# Side-chain swaps in an antibody against an archaeal ABM domain protein

A tyrosine on one of the target's helices marks this site, with neighbouring side chains of an antibody loop resting against it. The target is an ABM domain-containing protein from a Candidatus Bathyarchaeota archaeon, and the binder is an antibody Fv. All structures and binding effects here are predicted by models, and none is an experimental finding.

Target sequence: MFIVVYHYKVPPEKAREYVLLERRAMEICLEHGCLGIELYRDAEDPSHWMEIERFRDEEHYLKVREAVEGDERMKRLYEEFANLIDVERCEAEKRIYLRML

Starting binder: VH: DVQLQESGPSLVKPSQTLSLTCSVTGDSVTSNEQSWIRKFPGNRLEYMGYVDLYGMRHYNPSLKSRISITRDTSKNQYYLDLNSVTTEDTATYYCANNRVHYWGQGTLVTVSA VL: DIVLTQSPATLSVTPGNSVSLSCRASQSVLKLLHWYQQKSHESPRLLIKAGKTLESGIPSRFSGSGSGTDFTLSINSVETEDFGMYFCQQDSGSHYTFGGGTKLEIK

Backbone model:
């Protein structure tokens, strides 16, 4: 099990729109073989989010990432995400974890 | 098909903001992850940061207090601002796709009084 | 930061011979290590992605191996067009880093 964890900020007033876009993106990622995507918001800071993406291994992650990035439906979604997020200049951090148990 | 080209000043004074433009042709700036990389004298490369496909910024921690990467989708450009520069910021600056299919030609920026 | 240490710093080779370039990471980067070539007066170009995958249009004399902390770029039968700088880069950590480079030169 190989997971990619993102920590990032989304303004609370944009949370509903962001979730709708994420739901559409998640469906496409699952179609390409992603094992699961979970989206969480910090219980105390409503602007802080954590996203967990699950894969079998590194090779699977790289294959799914390439397939998703080439999907025409995702290209349109990237424009919608950018229109929502770019003006906010939100920062993100990415970290990869391996399952130990 | 995709081309990137850096533009901006070649000389910046210490304490000023270094501002560069990357012009993208052959694809949309929202279709790729857009990054800035610099090469110091002596051939050391530093990954400065990138904007991912969702519009989120990922900055080098050593630059996080001084760096800003922005985009203008109507001009198909993205930008680097590096605040409070010193002579140690003298480098060749490249814009690139995050998966590095294409790099710009690079632009030398000298920071000197 | 994940430090990538490339060795040797300079490698002199006669065309036709084979060489290996080393990249060692200060902590595991799994297979998320990439190799770039930069010739004189050119921008860097990607050779090998994810430790071993040859990029489209790159000659088959180039190959990559390794995982975790130890990675090798091999050039079978070096050609005169192969001389230049070689860099490794990782995208496993929270922030991406490059190695210091290996200069491949004639003789």
């Amino acid at each position: 099990m190989f997971i990619v964890v993102y920590h990032y900020k989304v303004p609370p007033e944009k949370a509903r729109e962001y979730v709708l876009l994420e739901r559409r993106a998640m469906e496409i990622c699952l179609e390409h073989g992603c094992l699961g995507i979970e989206l969480y918001r910090d219980a105390e800071d409503p602007s802080h989010w954590m996203e967990i993406e699950r894969f079998r291994d590194e090779e699977h992650y790289l294959k799914v990432r390439e397939a998703v990035e080439g999907d025409e439906r995702m290209k349109r979604l990237y424009e919608e995400f950018a229109n929502l997020i770019d003006v906010e200049r939100c920062e993100a951090e990415k970290r990869i974890y391996l399952r130990m148990l | 098909d995709v081309q990137l080209q850096e533009s901006g000043p070649s000389l910046v004074k210490p304490s000023q903001t270094l501002s560069l433009t990357c012009s993208v042709t052959g694809d949309s700036v929202t279709s790729n992850e857009q990054s800035w990389i610099r090469k110091f004298p002596g051939n050391r490369l530093e990954y400065m940061g990138y904007v991912d496909l969702y519009g989120m910024r990922h900055y080098n921690p050593s630059l996080k207090s001084r760096i800003s990467i922005t985009r203008d989708t109507s001009k198909n450009q993205y930008y680097l601002d590096l605040n409070s520069v010193t002579t140690e910021d003298t480098a060749t600056y490249y814009c690139a796709n995050n998966r590095v299919h294409y790099w710009g030609q690079g632009t030398l920026v000298t920071v000197s009084a | 930061d994940i430090v990538l240490t490339q060795s040797p710093a300079t490698l002199s080779v006669t065309p036709g011979n084979s060489v290996s370039l080393s990249c060692r990471a200060s902590q595991s980067v799994l297979k998320l290590l990439h190799w770039y070539q930069q010739k004189s007066h050119e921008s860097p170009r990607l050779l090998i992605k994810a430790g071993k995958t040859l990029e489209s249009g790159i000659p088959s004399r180039f190959s990559g191996s390794g995982s975790g902390t130890d990675f090798t770029l091999s050039i079978n039968s070096v050609e005169t067009e192969d001389f230049g700088m070689y860099f490794c880069q990782q995208d496993s950590g929270s922030h991406y880093t490059f190695g210091g480079g290996t200069k491949l030169e004639i003789k």

Binder residues carry H: for the heavy chain or L: for the light chain, and target residues, such as that tyrosine, Tyr78, have no prefix. Numbering is sequential along each chain and follows no antibody scheme. Each variant is made from the current lead, initially the starting binder, and compared with it.

## H:M56A/H:R57W

Would this variant bind the target less well than the current lead?

Prediction: Yes, far less well, and it cannot be placed reliably on the target. In the lead's CDR-H2, H:Met56 nestles among Tyr8, Tyr18, Ile85, Cys90 and Ala92. H:Arg57 forms a salt bridge with Asp86 and pairs its backbone with Cys90 and Ala92. The swaps remove both hydrophobic bulk and a positive charge, and either loss could matter.

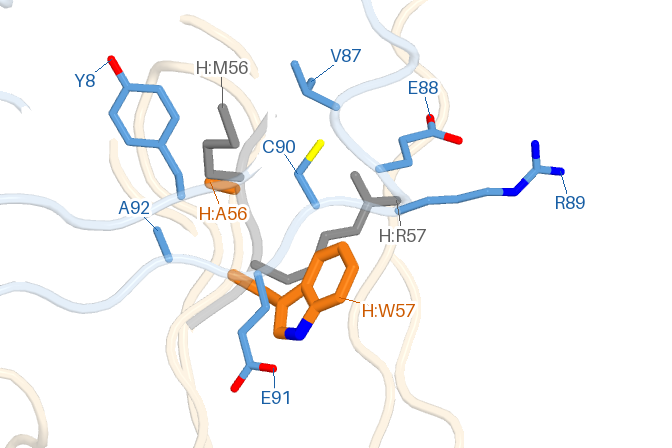
H:M56A/H:R57W near Tyr8, Cys90 and Ala92, with old side chains gray, new ones orange and target residues blue. In every panel, a dashed line is a polar contact in that particular model; the text follows the consensus of the predictions, so the two can differ.

## H:Y54L

Is H:Y54L expected to increase affinity for the target?

Prediction: No; a decrease is expected. Leucine touches Tyr78 and Phe81, just as H:Tyr54 does. Being shorter and lacking a polar tip, it may suit the surrounding space less well, though the contacts do not settle this.

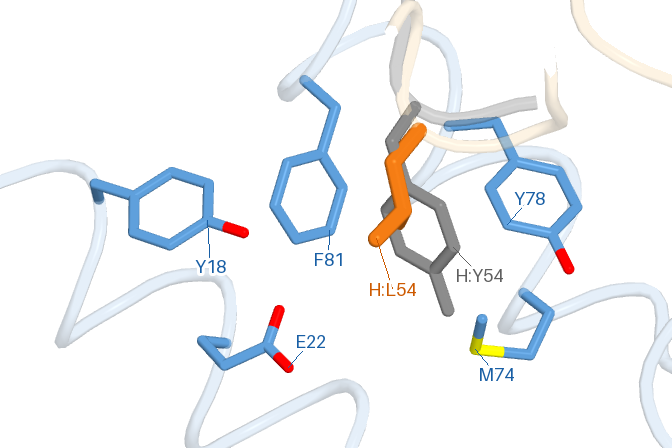
H:Y54L beside Tyr78 and Phe81.

## L:L32F

Is predicted binding diminished in the L:L32F variant?

Prediction: No; it is enhanced, and this becomes the lead. In CDR-L1, L:Leu32 contacts Glu58 and Leu62. Phenylalanine gives up the Glu58 contacts but reaches Phe2, Tyr61, Leu62 and Ile96, a hydrophobic patch that its broad ring probably covers better. L:Ser94 also gains backbone hydrogen bonds with Lys94, and H:Glu33 no longer sits close to the like-charged Glu69.

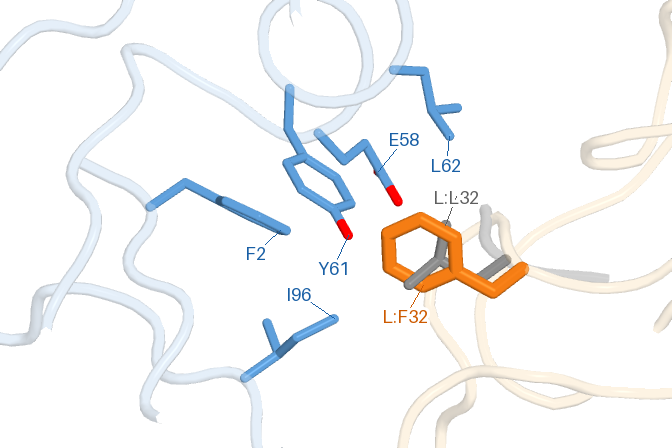
L:L32F among Phe2, Tyr61, Leu62 and Ile96.

## H:T30E/H:H58F

Would this pair bind less well than the current lead?

Prediction: No, about as well, and the lead is unchanged. H:Thr30 rests on Glu79, whereas glutamate finds no stable partner. H:Phe58 loses the histidine's hydrogen bond to the Ala92 backbone but lies against Tyr6, Ala92 and Glu93. The added packing may balance the losses.

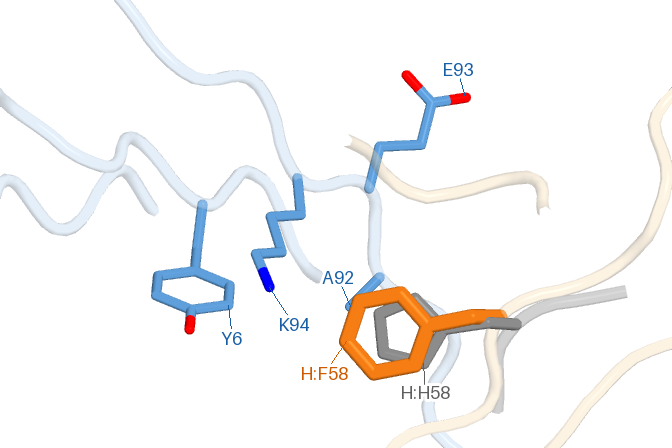
H:H58F near Tyr6, Ala92 and Glu93.

## H:M56I

Is H:M56I expected to raise affinity?

Prediction: No; a large decrease is expected, with no dependable model of the complex. Isoleucine is hydrophobic too, but it is shorter than methionine and branches next to the backbone. The pocket lined by Tyr8, Ile85 and Cys90 probably needs more reach, or less crowding at its entrance.

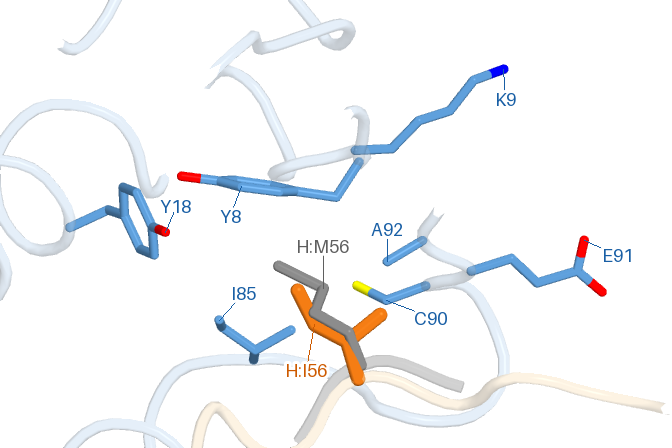
H:M56I near Tyr8, Tyr18, Ile85 and Cys90.

## L:S94H

Is predicted binding diminished by L:S94H?

Prediction: Yes, diminished. Histidine keeps the backbone pairing between CDR-L3 and Lys94 and adds a hydrogen bond to Arg95. However, it loses serine's contact with Glu93 and its additional bond to the Lys94 backbone. A small hydroxyl seems better suited to this strand.

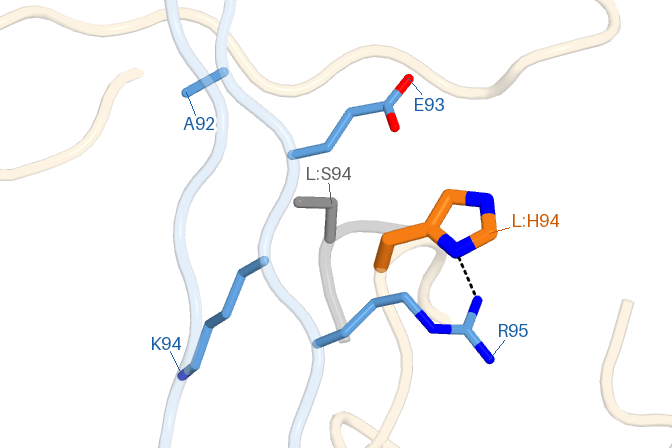
L:S94H beside Glu93, Lys94 and Arg95.

## H:R99Y/L:F32L

Would this variant bind less well than the current lead?

Prediction: Yes, far less well. Tyrosine in CDR-H3 still touches Arg65 and Glu69 and removes a like-charge pairing with Arg65, but it forfeits the salt bridge from H:Arg99 to Glu69. Returning to L:Leu32 surrenders Phe2, Tyr61 and Ile96, and the L:Ser94 contacts vanish. That reversal undoes an earlier gain, so the tyrosine's share of the loss is uncertain.

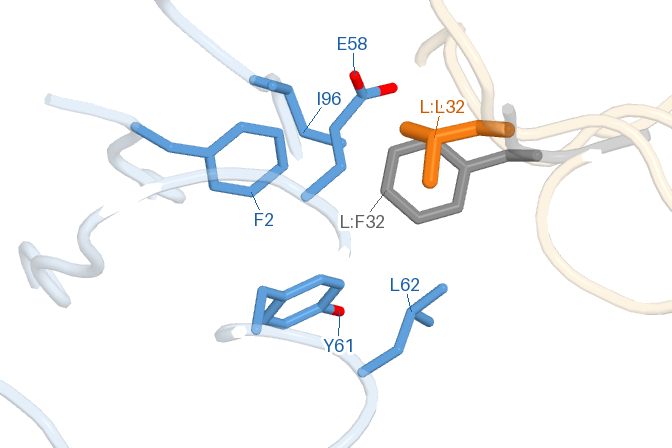
L:F32L near Phe2, Tyr61, Leu62 and Ile96.

## H:L53Y/H:G55Y

Is this pair expected to increase affinity?

Prediction: No; a large decrease is expected. H:Tyr53 keeps leucine's partners, Glu69 and Tyr78. Where H:Gly55 only grazes the target, tyrosine presses on Tyr78, Phe81 and Ala82 and bonds to the helix backbone. Yet H:Tyr54 leaves Phe81, H:Met56 leaves Ile85, and the salt bridge from H:Arg57 to Asp86 breaks. The added bulk appears to displace the loop.

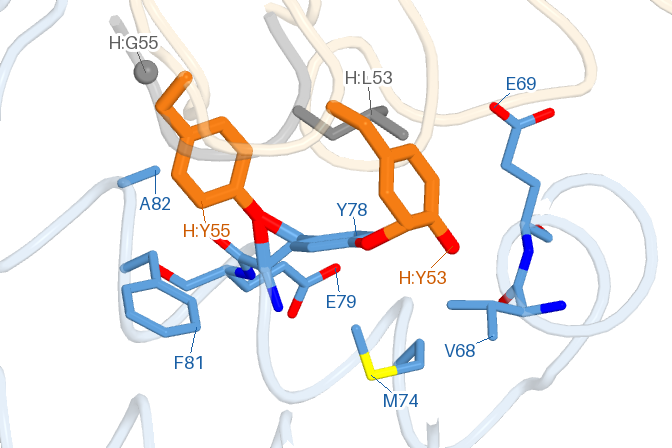
H:L53Y/H:G55Y near Glu69, Tyr78, Phe81 and Ala82.

## H:T30E

Is predicted binding diminished by H:T30E alone?

Prediction: Yes, diminished. Like threonine, the glutamate lies against Glu79, but it brings a negative charge that probably repels it. When paired with H:H58F it makes no lasting contact there, so either that different placement or the phenylalanine may account for the pair's neutral result.

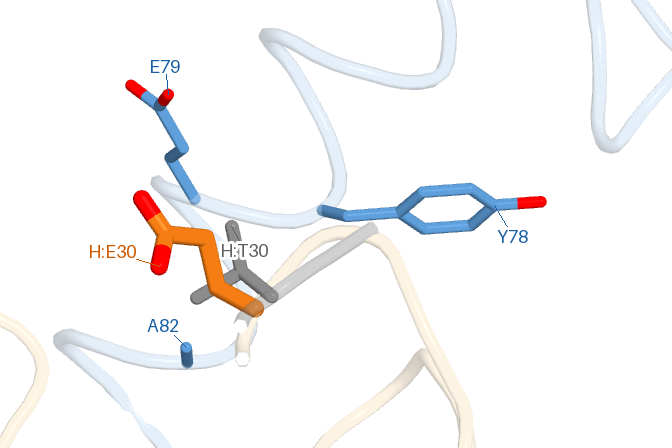
H:T30E beside Tyr78, Glu79 and Ala82.

## H:L53W/L:F32V

Would this variant bind less well than the current lead?

Prediction: Yes, far less well. H:Trp53 retains Tyr78 but loses Glu69. L:Val32 merely brushes Leu62, leaving the rest of phenylalanine's patch uncovered. Lost hydrophobic packing is a plausible cause, although the tryptophan may contribute.

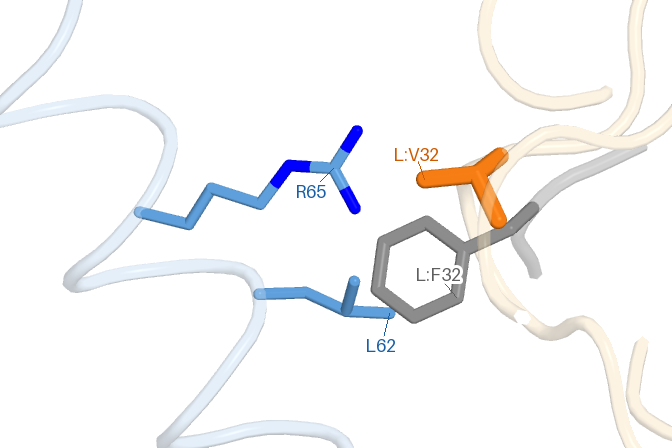
L:F32V near Leu62 and Arg65, with the old binder overlaid on the new pose.

## L:L30I/L:S94G

Are these swaps expected to increase affinity?

Prediction: No; a decrease is expected. L:Ile30 keeps leucine's contact with Leu98 but misses Phe2. L:Gly94 preserves the backbone pairing with Lys94 but loses serine's extra hydrogen bond and its contact with Glu93. Both swaps thin the interface, and their effects cannot be separated.

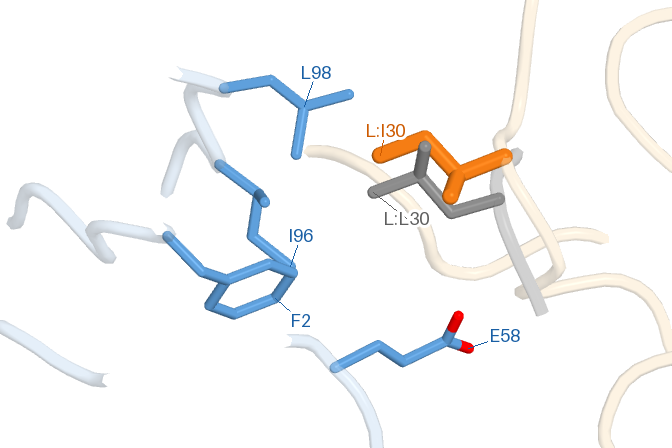
L:L30I near Phe2, Ile96 and Leu98.

## L:F32P

Is predicted binding diminished in the L:F32P variant?

Prediction: Yes, diminished. Proline makes no lasting contact with the patch that phenylalanine covers. L:Ser94 loses its backbone pairing with Lys94, and L:Lys31 comes near the like-charged Arg65. The ring at L:32 seems to help seat the light chain as a whole.

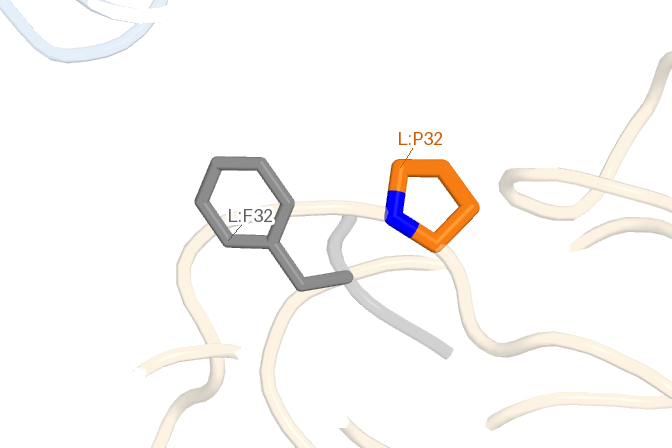
L:F32P, with the old binder overlaid on the new pose and no target residue near enough to draw.

## H:L53Q/L:G93N

Would this pair bind less well than the current lead?

Prediction: No, it would bind better, and both swaps carry forward. H:Gln53 stays against Tyr78 and turns leucine's simple contact with Glu69 into a hydrogen bond, an amide being a natural partner for a carboxylate. L:Asn93, like glycine, only skims Lys94. The contacts point toward the glutamine, but neither swap is tested alone.

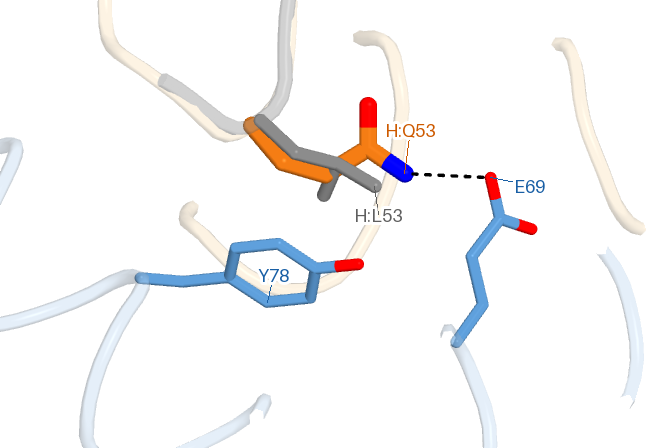
H:L53Q beside Glu69 and Tyr78.

## H:S28H/H:M56I

Is this pair expected to increase affinity?

Prediction: No; a large decrease is expected, and no reliable binding arrangement emerges. H:Ser28 hardly reaches Glu79, while H:Met56 sits among Tyr8, Ile85, Cys90 and Ala92. H:M56I alone has the same effect in the previous lead, so it probably suffices here and little can be learned about the histidine.

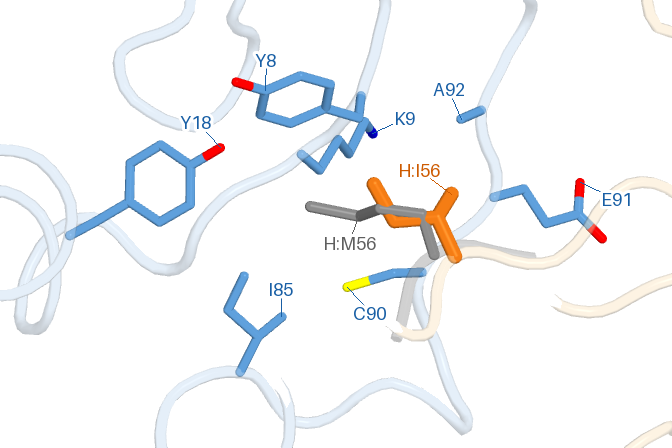
H:M56I near Tyr8, Ile85, Cys90 and Ala92.

## L:L30A

Is predicted binding diminished by L:L30A?

Prediction: No, it is essentially undiminished, and the lead stays as it is. Alanine keeps Glu58 but loses leucine's contacts with Phe2 and Leu98. Meanwhile L:Asn93 meets Arg95 and L:Tyr96 hydrogen-bonds to Lys94. Either these gains compensate or the leucine contributes little.

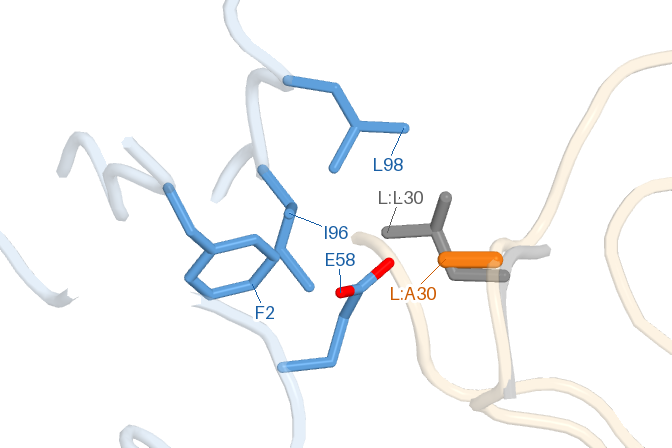
L:L30A near Phe2, Glu58 and Leu98.

## H:Y54K/L:S92I

Would this variant bind less well than the current lead?

Prediction: No, it would bind better, and it becomes the lead. H:Tyr54 lies against Met74, Tyr78 and Phe81. Lysine keeps only Phe81 of these, but its long chain carries a positive charge to Glu22 and Glu51, forming salt bridges that leucine could not offer. L:Ile92, like serine, makes only glancing contact, although neighbouring L:Asn93 now touches Arg95 and bonds to the Ile96 backbone. Either swap may contribute.

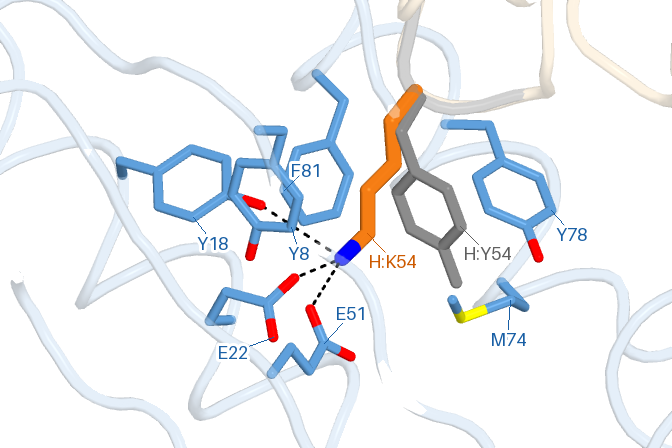
H:Y54K near Glu22, Glu51, Tyr78 and Phe81.

## H:M56W

Is H:M56W expected to increase affinity?

Prediction: No; little change is expected, and methionine stays. Tryptophan keeps Tyr8, Ile85, Cys90 and Ala92 and adds Val10 and Tyr18. The pocket evidently has room for a large ring, so size is unlikely to be isoleucine's problem. Both methionine and tryptophan reach far and are unbranched at the first side-chain carbon.

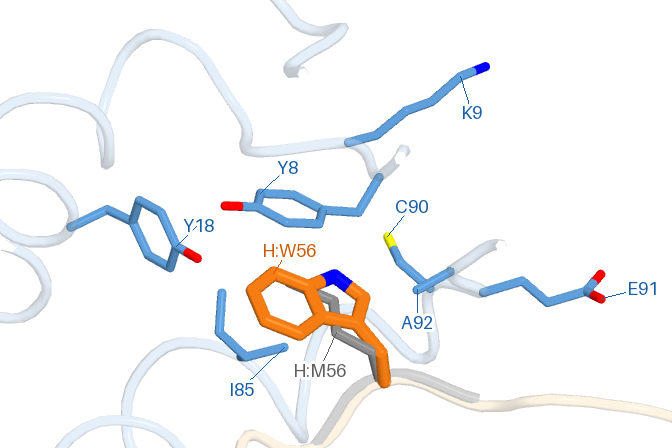
H:M56W among Tyr8, Val10, Tyr18, Ile85 and Cys90.

## The resulting design

The best design carries H:L53Q/H:Y54K/L:L32F/L:S92I/L:G93N. It is predicted to bind far better than the starting binder, with a confidently modelled interface.

Final binder: VH: DVQLQESGPSLVKPSQTLSLTCSVTGDSVTSNEQSWIRKFPGNRLEYMGYVDQKGMRHYNPSLKSRISITRDTSKNQYYLDLNSVTTEDTATYYCANNRVHYWGQGTLVTVSA VL: DIVLTQSPATLSVTPGNSVSLSCRASQSVLKFLHWYQQKSHESPRLLIKAGKTLESGIPSRFSGSGSGTDFTLSINSVETEDFGMYFCQQDINSHYTFGGGTKLEIK

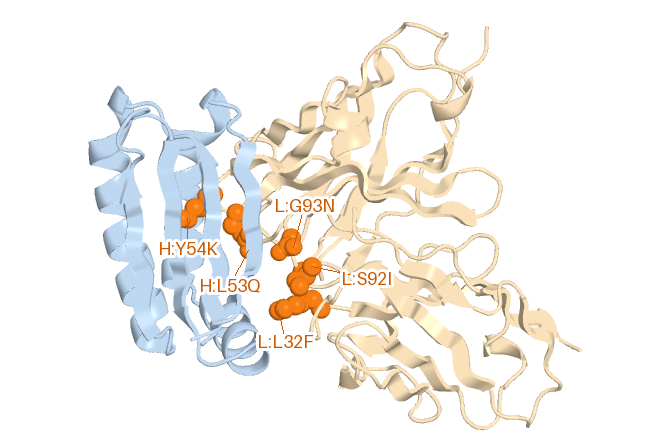
The whole final complex, with the target pale blue, the binder pale orange and side chains that differ from the start as orange spheres.

## What this target wants from a binder

The predictions favor two hydrophobic anchors: methionine or tryptophan at H:56, in the pocket by Tyr8, Ile85 and Cys90, and phenylalanine at L:32, over Phe2, Tyr61, Leu62 and Ile96.

Around these, they favor partners for the target's acidic residues. Glutamine at H:53 bonds to Glu69 and lysine at H:54 reaches Glu22 and Glu51, though each arrives with a light-chain swap, L:Asn93 and L:Ile92 respectively. The favored design also keeps H:Arg99 at Glu69, framework H:Arg71 at Asp86 and H:Lys64 at Glu91. H:Arg57 and L:Ser94 pair their backbones with the target's segment from Cys90 to Lys94, and serine's small hydroxyl adds a further bond. L:30 tolerates alanine.

The predictions disfavor isoleucine at H:56, leucine at H:54, smaller side chains at L:32, histidine at L:94 and a negative charge facing Glu79. Added aromatic bulk at H:53 and H:55 also fares poorly, though it is tested only in combinations.